# Nanobody design review: an XRE-family regulator from Pedobacter

The target was a Pedobacter transcriptional regulator with an XRE-family HTH domain, possibly just one domain of the full protein: MKTNVEIGLKPKSPFSTNLKWFRENERISQAALAEKIGSNQKNIAAYESGRAYAPYDILIKMADTFGIKVDELIRDFNSKKSIRDFNPMN

The starting nanobody, numbered sequentially along its chain like the target: EVQLVESGGGLVQAGESLRLSCAASGSISNFNLLGWYRQPPGKQREGVAAILVYNIIVYAESVKGRFAISKANAKNTVYLQMNSLRPEDTAVYYCKVTKRGEDYWGQGTQVTVSS

The two are predicted to dock like this:
Amino acid sequence: MKTNVEIGLKPKSPFSTNLKWFRENERISQAALAEKIGSNQKNIAAYESGRAYAPYDILIKMADTFGIKVDELIRDFNSKKSIRDFNPMN
Amino acid sequence: EVQLVESGGGLVQAGESLRLSCAASGSISNFNLLGWYRQPPGKQREGVAAILVYNIIVYAESVKGRFAISKANAKNTVYLQMNSLRPEDTAVYYCKVTKRGEDYWGQGTQVTVSS
Repeated sequence: MKTNVEIGLKPKSPFSTNLKWFRENERISQAALAEKIGSNQKNIAAYESGRAYAPYDILIKMADTFGIKVDELIRDFNSKKSIRDFNPMN
Repeated sequence: EVQLVESGGGLVQAGESLRLSCAASGSISNFNLLGWYRQPPGKQREGVAAILVYNIIVYAESVKGRFAISKANAKNTVYLQMNSLRPEDTAVYYCKVTKRGEDYWGQGTQVTVSS
């Protein structure tokens, strides 16, 4: 038996999921991330829940803080391609 | 900018275990790939195991069920537990980190499995 909980009408995006993943990997709070990028904790929470979208300058600062490209933040992770690229050509 | 140093290699007999460590000079929290590769004598380097984004783990078919990759972000270290070692596992083992689309490699550690 499945239980679904819907919160709000806006669909979750890769950005909201990726942001939370990368921030938690850095083991920093939403408030600490906000301080690093010139935002506030309320905005980070809204981004991670999918209630709001980040402007371009915030996306760039997030990517720089995490040491990743913006593309890695906003696109779905393609596990099939990543598994293929794991093969020993490198 | 990321330097990697492998350790834990050596000479063991078939059926024994080894644990490889890869110490990174910088954070391994956010990465495209954390992985182990190996180069058997006279052969091309091949992938052994990797941790991808979202902690998706992949293994070469030949090591599934015998090897386990893990990491400790707080120690900036990636591990490879190698159990039930076979002579064909003999190789130089390399740690690899891909971050911001750039590949960083260690110098390698020799693993030799005698029969």

All structures and binding outcomes described here were computed by a prediction model, and none was measured.

## CDR3 and CDR1

The first step was p.Arg100Tyr, in CDR3. The binder's Arg100 formed a salt bridge with target Asp64 and lay against Gly67 and Ile68. The variant was less likely to bind than the starting design, by the model, and could not be placed reliably on the target. Tyrosine has no charge to pair with Asp64, which probably accounted for part of the loss.

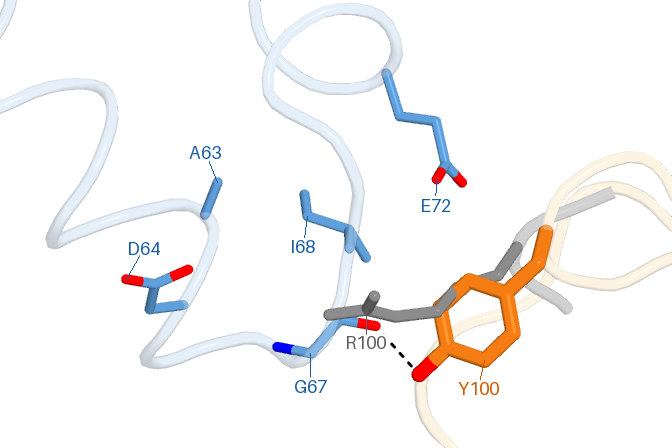
The p.Arg100Tyr swap near target Asp64, Gly67 and Ile68, with the old side chain in gray, the new one in orange and target residues in blue. Here and below, any dashes link polar atoms that lie close in one sampled model; the text follows the consensus of the predictions, so the two can differ.

Step 2 made p.Asn30Arg in CDR1. The asparagine had nestled against target Phe22 and Glu26, hydrogen bonding to Glu26 and to the backbone of Phe66. By the score, the swap was inferior. No dependable complex emerged, but a long arginine may have been unable to reproduce the close polar fit of a short amide.

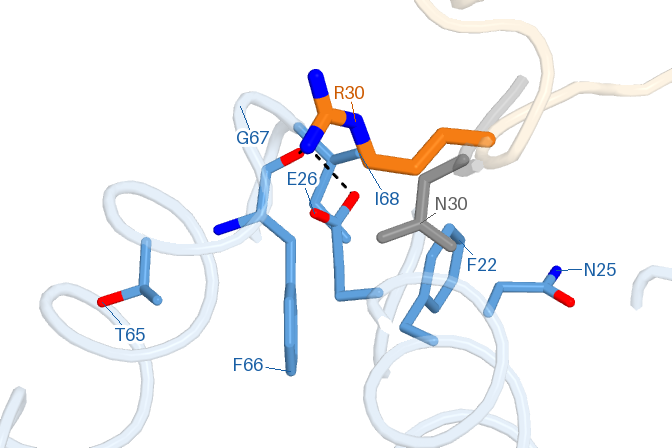
The p.Asn30Arg swap with target Phe22, Glu26 and Phe66.

Next door, p.Ser29Gln replaced a serine whose only contact was a backbone hydrogen bond to target Asn25. This design was expected to be a weaker binder, and its position on the target was uncertain. Glutamine has the same backbone groups, so the known contact did not explain the result.

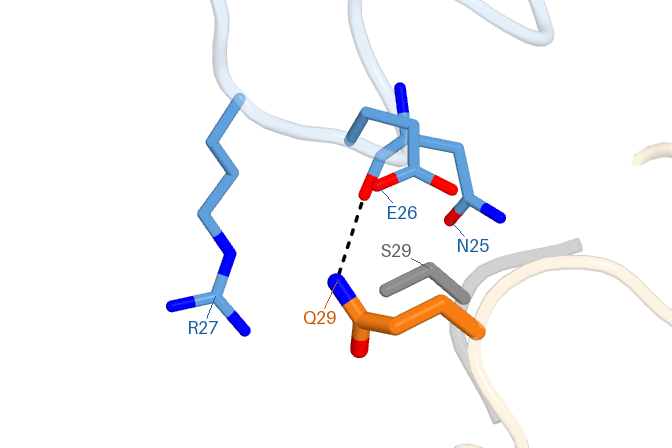
The p.Ser29Gln swap beside target Asn25, Glu26 and Arg27.

Step 4 combined p.Asn30Thr/p.Asp103Lys. The binder's Asn30 held the bonds to target Glu26 and Phe66, while Asp103 in CDR3 had no consistent contact. The pair was inferior by the score and gave no trustworthy binding geometry. Threonine may have been too short to make both bonds, although the charge reversal at position 103 could also have been responsible.

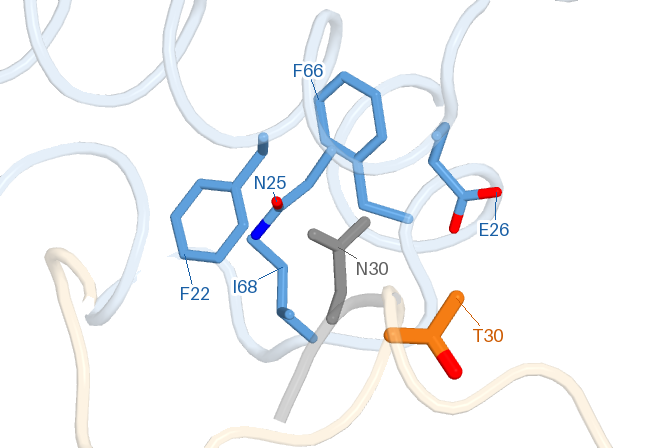
The p.Asn30Thr swap, laid onto the earlier design's pose, near target Phe22, Glu26 and Phe66.

With p.Arg100Glu, step 5 again replaced the binder's salt-bridge partner for target Asp64. The model rated binding less likely and did not settle on an arrangement. Glutamate would put one negative charge near another, and together with the tyrosine result this suggested that the site favored a positive side chain.

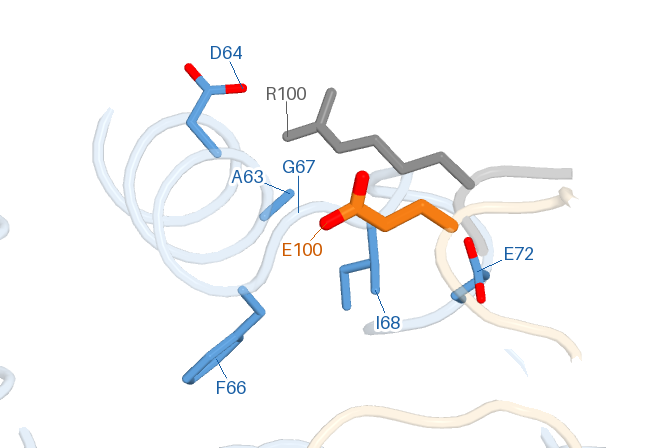
The p.Arg100Glu swap near target Asp64, Gly67 and Ile68.

## CDR2 and the aromatic surface around target Phe77

Step 6 enlarged two binder residues through p.Ala50Val/p.Tyr54Trp. Ala50 had rested on target Phe86. Tyr54 had touched target Thr17, Trp21 and Phe77, with hydrogen bonds to both the side chain and backbone of Asn18. A weaker binder was expected, and the complex was too uncertain to interpret. Either larger residue could have crowded its site. The starting design remained the parent sequence.

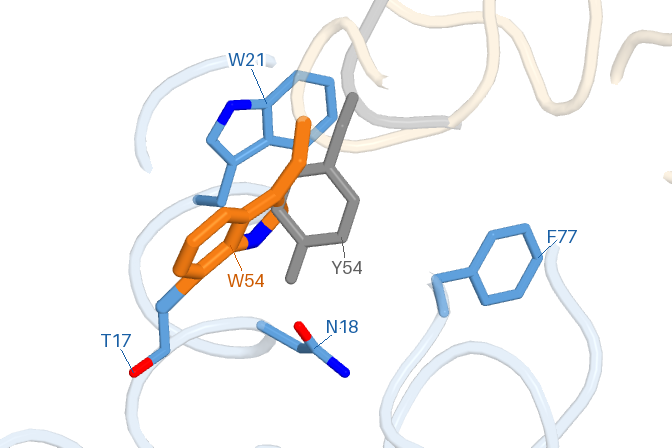
The p.Tyr54Trp swap among target Thr17, Asn18, Trp21 and Phe77.

In step 7, p.Val53Phe replaced a CDR2 valine that touched only target Phe77. The variant was more likely to bind, by the model, and became the parent sequence. The new ring kept that contact and also reached target Phe22, Ile68 and Glu72, apparently filling a largely hydrophobic space that valine had left open. The gain came even though binder Tyr37 lost a hydrogen bond to the backbone of target Phe86 and binder Tyr54 lost touch with target Thr17.

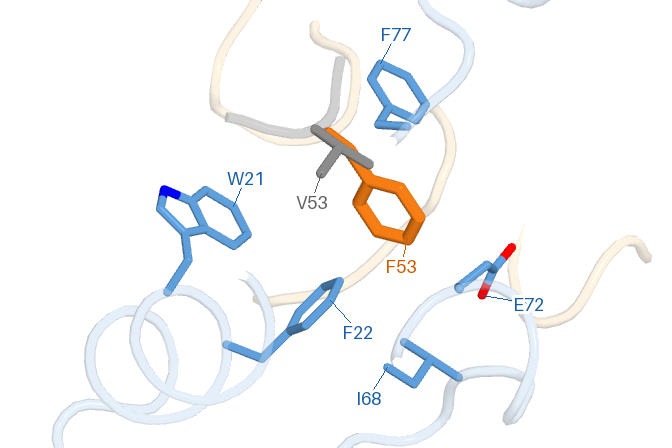
The p.Val53Phe swap among target Phe22, Ile68, Glu72 and Phe77.

The following swap, p.Asn55Tyr, changed a CDR2 residue that only grazed target Trp21. It was far inferior to the parent sequence by the score, with no reliable placement. So faint a contact could hardly explain so large a drop. Asparagine tolerates unusual backbone angles, and it may have been supporting the turn of the loop.

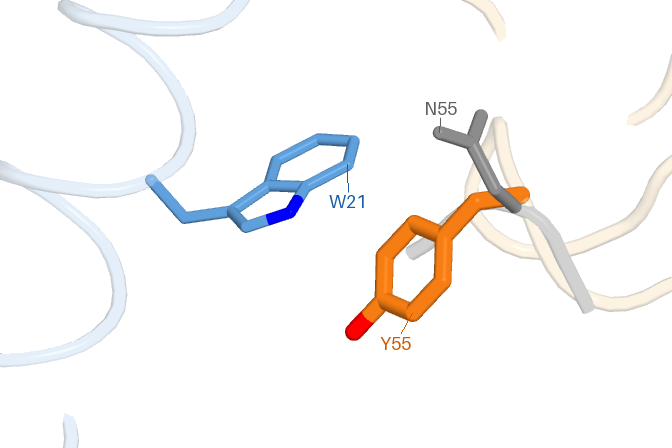
The p.Asn55Tyr swap, laid onto the earlier design's pose, beside target Trp21.

Step 9 tested p.Ile56Thr, where the binder's isoleucine leaned on target Phe77. The result was expected to be a much weaker binder, and the model could not dock it with confidence. Threonine keeps the branched shape but is smaller and polar, so it probably covered the aromatic ring less well.

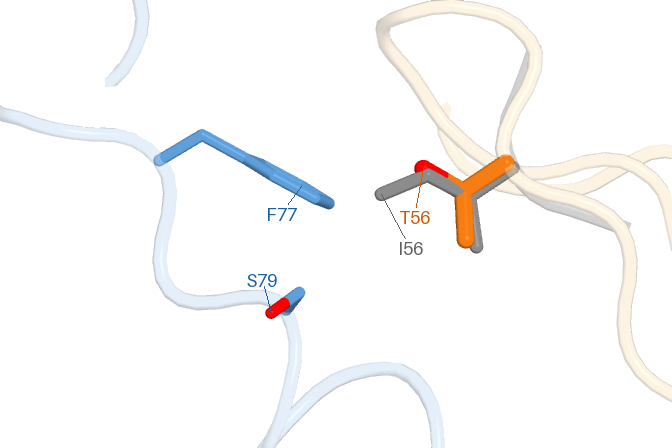
The p.Ile56Thr swap near target Phe77 and Ser79.

Step 10 paired p.Ser29Arg/p.Tyr54Phe. Binder Ser29 had its backbone bond to target Asn25, and binder Tyr54 was hydrogen bonded to target Asn18 while lying against Trp21 and Phe77. The pair was superior by the score, and both swaps were carried forward. Arg29 bonded to the backbone of target Asn25 and lay along Glu26, though it also approached the like charge of Arg27. Phe54 kept both aromatic contacts and gave up the bond to Asn18, which thus appeared dispensable. The benefit could have come from either swap or from both.

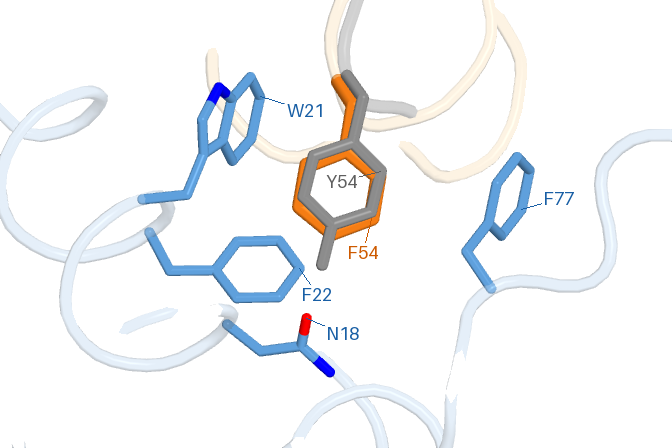
The p.Tyr54Phe swap with target Asn18, Trp21 and Phe77.

Then came p.Phe53Arg/p.Ile56Trp. The binder's Phe53 had sat among target Phe22, Ile68, Glu72 and Phe77, and its Ile56 against Phe77. By the model, this variant was less likely to bind than the parent sequence. Arg53 formed a salt bridge with target Glu72 and touched Trp21, Phe22 and Phe77, while Trp56 reached Phe77 and Ser79. Elsewhere, binder Leu52, Val58 and Lys99 lost their contacts with target Phe77, Ile83 and Gly67, respectively. The new charge pair seemed not to make up for the disturbed packing, though neither swap could be blamed alone.

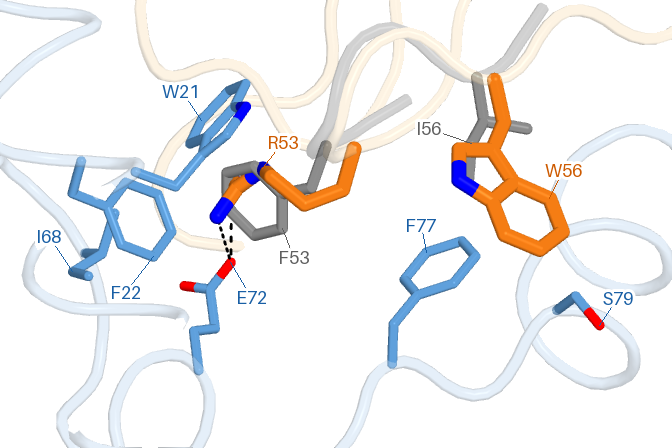
The p.Phe53Arg/p.Ile56Trp swaps with target Trp21, Phe22, Glu72, Phe77 and Ser79.

## CDR1 near target Glu26 and Glu72

Step 12 introduced p.Arg29Lys/p.Asn32Ser. Binder Arg29 had engaged the backbone of target Asn25 and the side of Glu26, and binder Asn32 had hydrogen bonded to target Glu72. The score was about level with that of the parent sequence, which was kept. Lys29 and Ser32 only brushed those same partners. Since both hydrogen bonds disappeared at no evident cost, neither seemed essential.

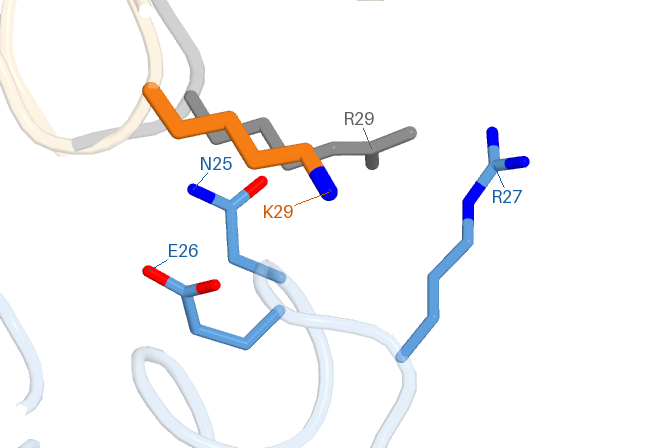
The p.Arg29Lys swap beside target Asn25, Glu26 and Arg27.

In step 13, p.Asn32Ile put a branched hydrocarbon in place of the amide bonded to target Glu72. The design was expected to be a weaker binder. Ile32 touched target Glu72, Phe77 and Phe86, and the whole nanobody shifted. Binder Tyr37 and Ala50 moved from target Phe86 to Pro88, binder Leu52 picked up Phe86, and binder Arg29 lost its bond to target Asn25. The extra packing may have come at the price of a poorer overall fit.

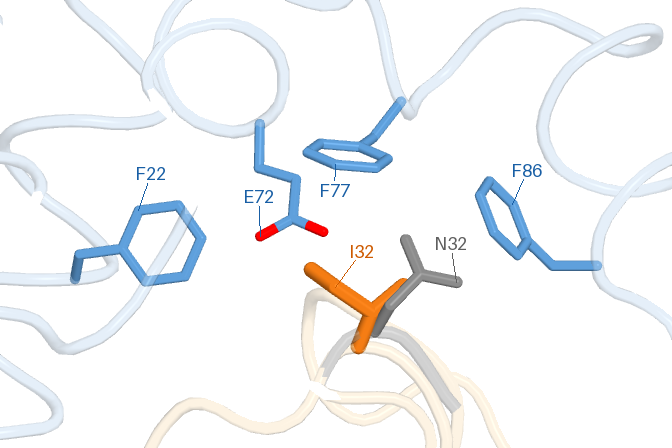
The p.Asn32Ile swap among target Glu72, Phe77 and Phe86.

Step 14 replaced the same asparagine, and its bond to target Glu72, through p.Asn32Lys. The variant was far more likely to bind, by the model, and took over as the parent sequence. Lys32 lay against target Phe77, while binder Leu52 lost its contact with target Ser82. These changes did not explain the size of the gain, since isoleucine had also reached Phe77. A flexible, positive side chain may have suited an aromatic ring with an acidic neighbor, but no salt bridge to Glu72 appeared.

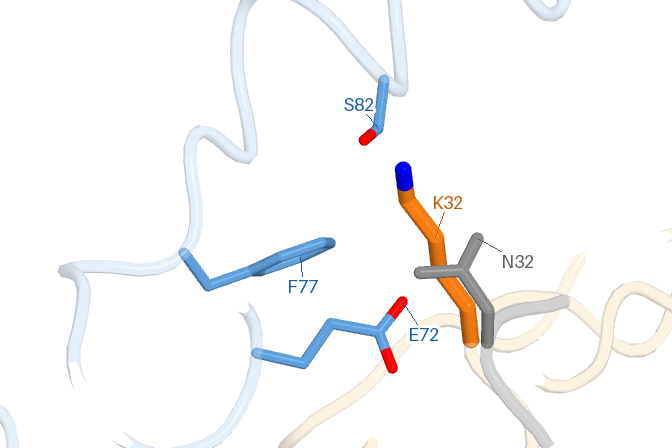
The p.Asn32Lys swap near target Glu72, Phe77 and Ser82.

The next step was p.Asn30Gln/p.Lys99His. By then, binder Asn30 lay against target Phe22, Asn25 and Glu26 and hydrogen bonded to the latter two, while Lys99 in CDR3 touched target Gly67. The combination proved inferior by the score. Gln30 kept both bonds, added one to the backbone of target Phe22 and reached Phe66. His99 bonded to the backbone of target Gly67, and binder Arg29 gained a backbone bond to target Asn25. The contacts therefore gave no reason for the decline, which might have reflected the longer amide or the lost positive charge.

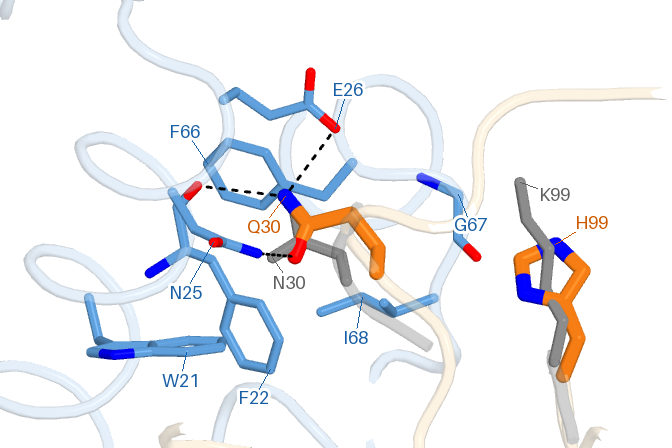
The p.Asn30Gln/p.Lys99His swaps with target Phe22, Asn25, Glu26, Phe66 and Gly67.

## Flanking positions in the CDR loops

Step 16 made p.Leu52Glu/p.Lys99His, replacing binder residues that rested on target Phe77 and Gly67, respectively. A much weaker binder was expected. Both new residues kept those contacts, and Glu52 also hydrogen bonded to target Ser82. Binder Arg29, Asn30 and Phe54 gained contacts as well. Placing a carboxylate against a hydrophobic surface was a plausible cost, because it would have to shed water. However, His99 was never tested alone and could have contributed.

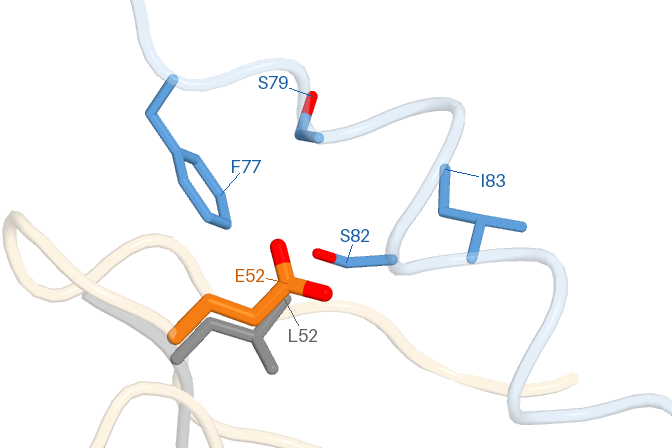
The p.Leu52Glu swap near target Phe77, Ser82 and Ile83.

With p.Asn55Thr, step 17 revisited the binder asparagine that skimmed target Trp21. The model judged the variant far less likely to bind. Threonine made no lasting contact, although binder Arg29 gained a backbone bond to target Asn25 and binder Leu52 regained target Ser82. Because a small polar replacement had fared poorly like the large aromatic one, loop shape seemed a better explanation than bulk.

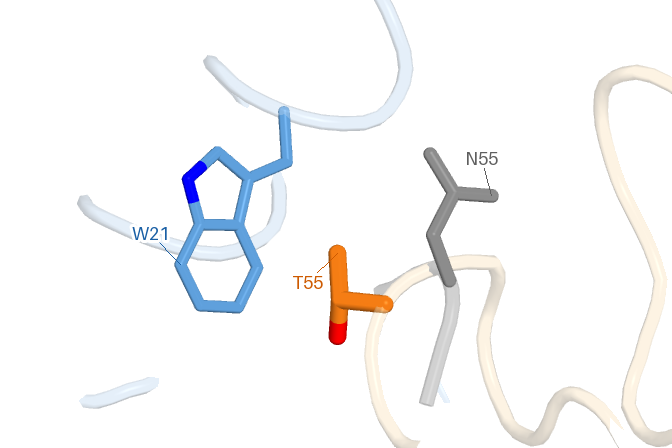
The p.Asn55Thr swap beside target Trp21.

Step 18 applied p.Asn30Arg to the updated parent sequence, replacing the amide that touched target Phe22 and bonded to Asn25 and Glu26. It was far inferior by the score. This time the contacts could be read: Arg30 formed a salt bridge with target Glu26, bonded to the backbones of Thr65 and Phe66, and lay against Phe66 and Gly67. Binder Arg29, Phe53 and Phe54 also gained contacts. Yet position 30 no longer touched target Phe22 or Asn25, and binder Lys99 lost target Gly67. The snug fit of asparagine apparently mattered more than the added bonds.

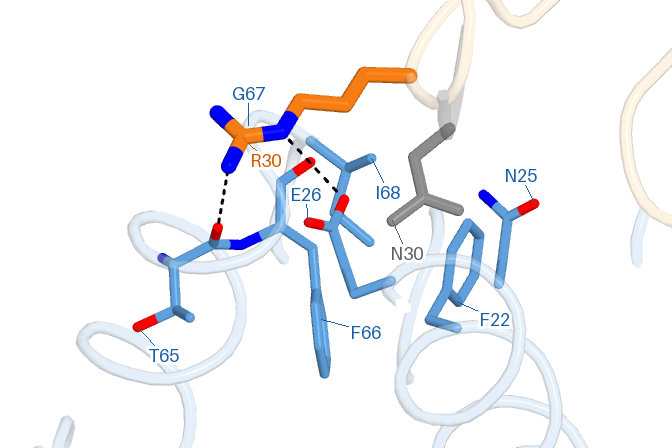
The p.Asn30Arg swap with target Asn25, Glu26, Thr65, Phe66 and Gly67.

In step 19, p.Asn55Ile exchanged the binder's lightly contacting amide near target Trp21 for a hydrophobic side chain. The variant was expected to be a far weaker binder and yielded no credible complex. Aromatic, polar and aliphatic replacements had all done badly here, consistent with a structural role for asparagine, though not proof of one.

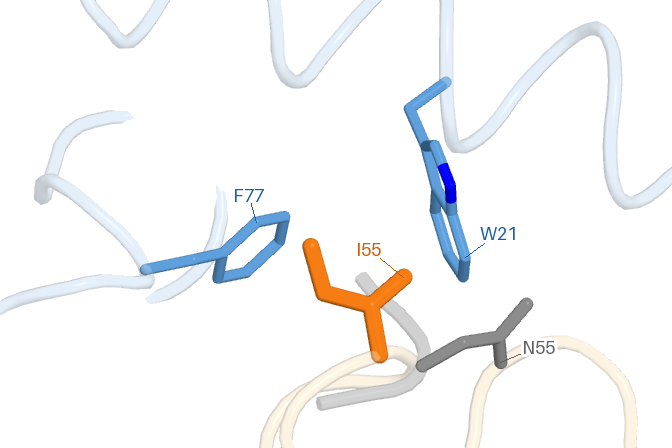
The p.Asn55Ile swap near target Trp21 and Phe77.

## The resulting interface

The best design came from step 14 and carried p.Ser29Arg/p.Asn32Lys/p.Val53Phe/p.Tyr54Phe. It was far superior to the start by the score, and its interface was predicted with confidence.

Its sequence was: EVQLVESGGGLVQAGESLRLSCAASGSIRNFKLLGWYRQPPGKQREGVAAILFFNIIVYAESVKGRFAISKANAKNTVYLQMNSLRPEDTAVYYCKVTKRGEDYWGQGTQVTVSS

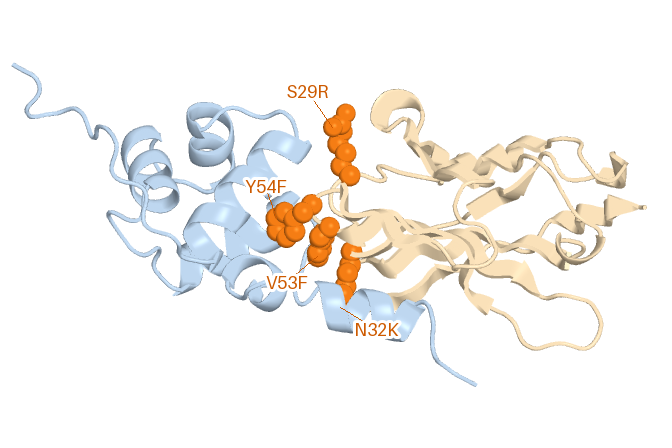
The whole final complex, with the target in pale blue, the binder in pale orange and the side chains that differ from the start as orange spheres.

The predictions favored a binder that surrounded target Phe77 with rings and hydrocarbon, supplied by Leu52, Phe53, Phe54, Ile56 and the long chain of Lys32. The clearest single gains were lysine at binder position 32 and phenylalanine at 53, whose ring also reached target Phe22 and Ile68. Binder Tyr37, Ala50 and Val58 covered target Phe86, though none was varied alone.

Around this core, the model preferred binder Arg100 for its pairing with target Asp64, the short amide of Asn30 beside target Asn25 and Glu26, and Asn55 despite its minimal contact. Arg29 and Phe54 helped as a pair, and both variants that gave up Lys99 ranked lower.

The predictions argued against replacing binder residues 30, 55 or 100, against isoleucine at 32, and against threonine at 56 or, less certainly, glutamate at 52. Extra hydrogen bonds and salt bridges were a poor guide on this target, since several variants gained them and were still expected to bind more weakly.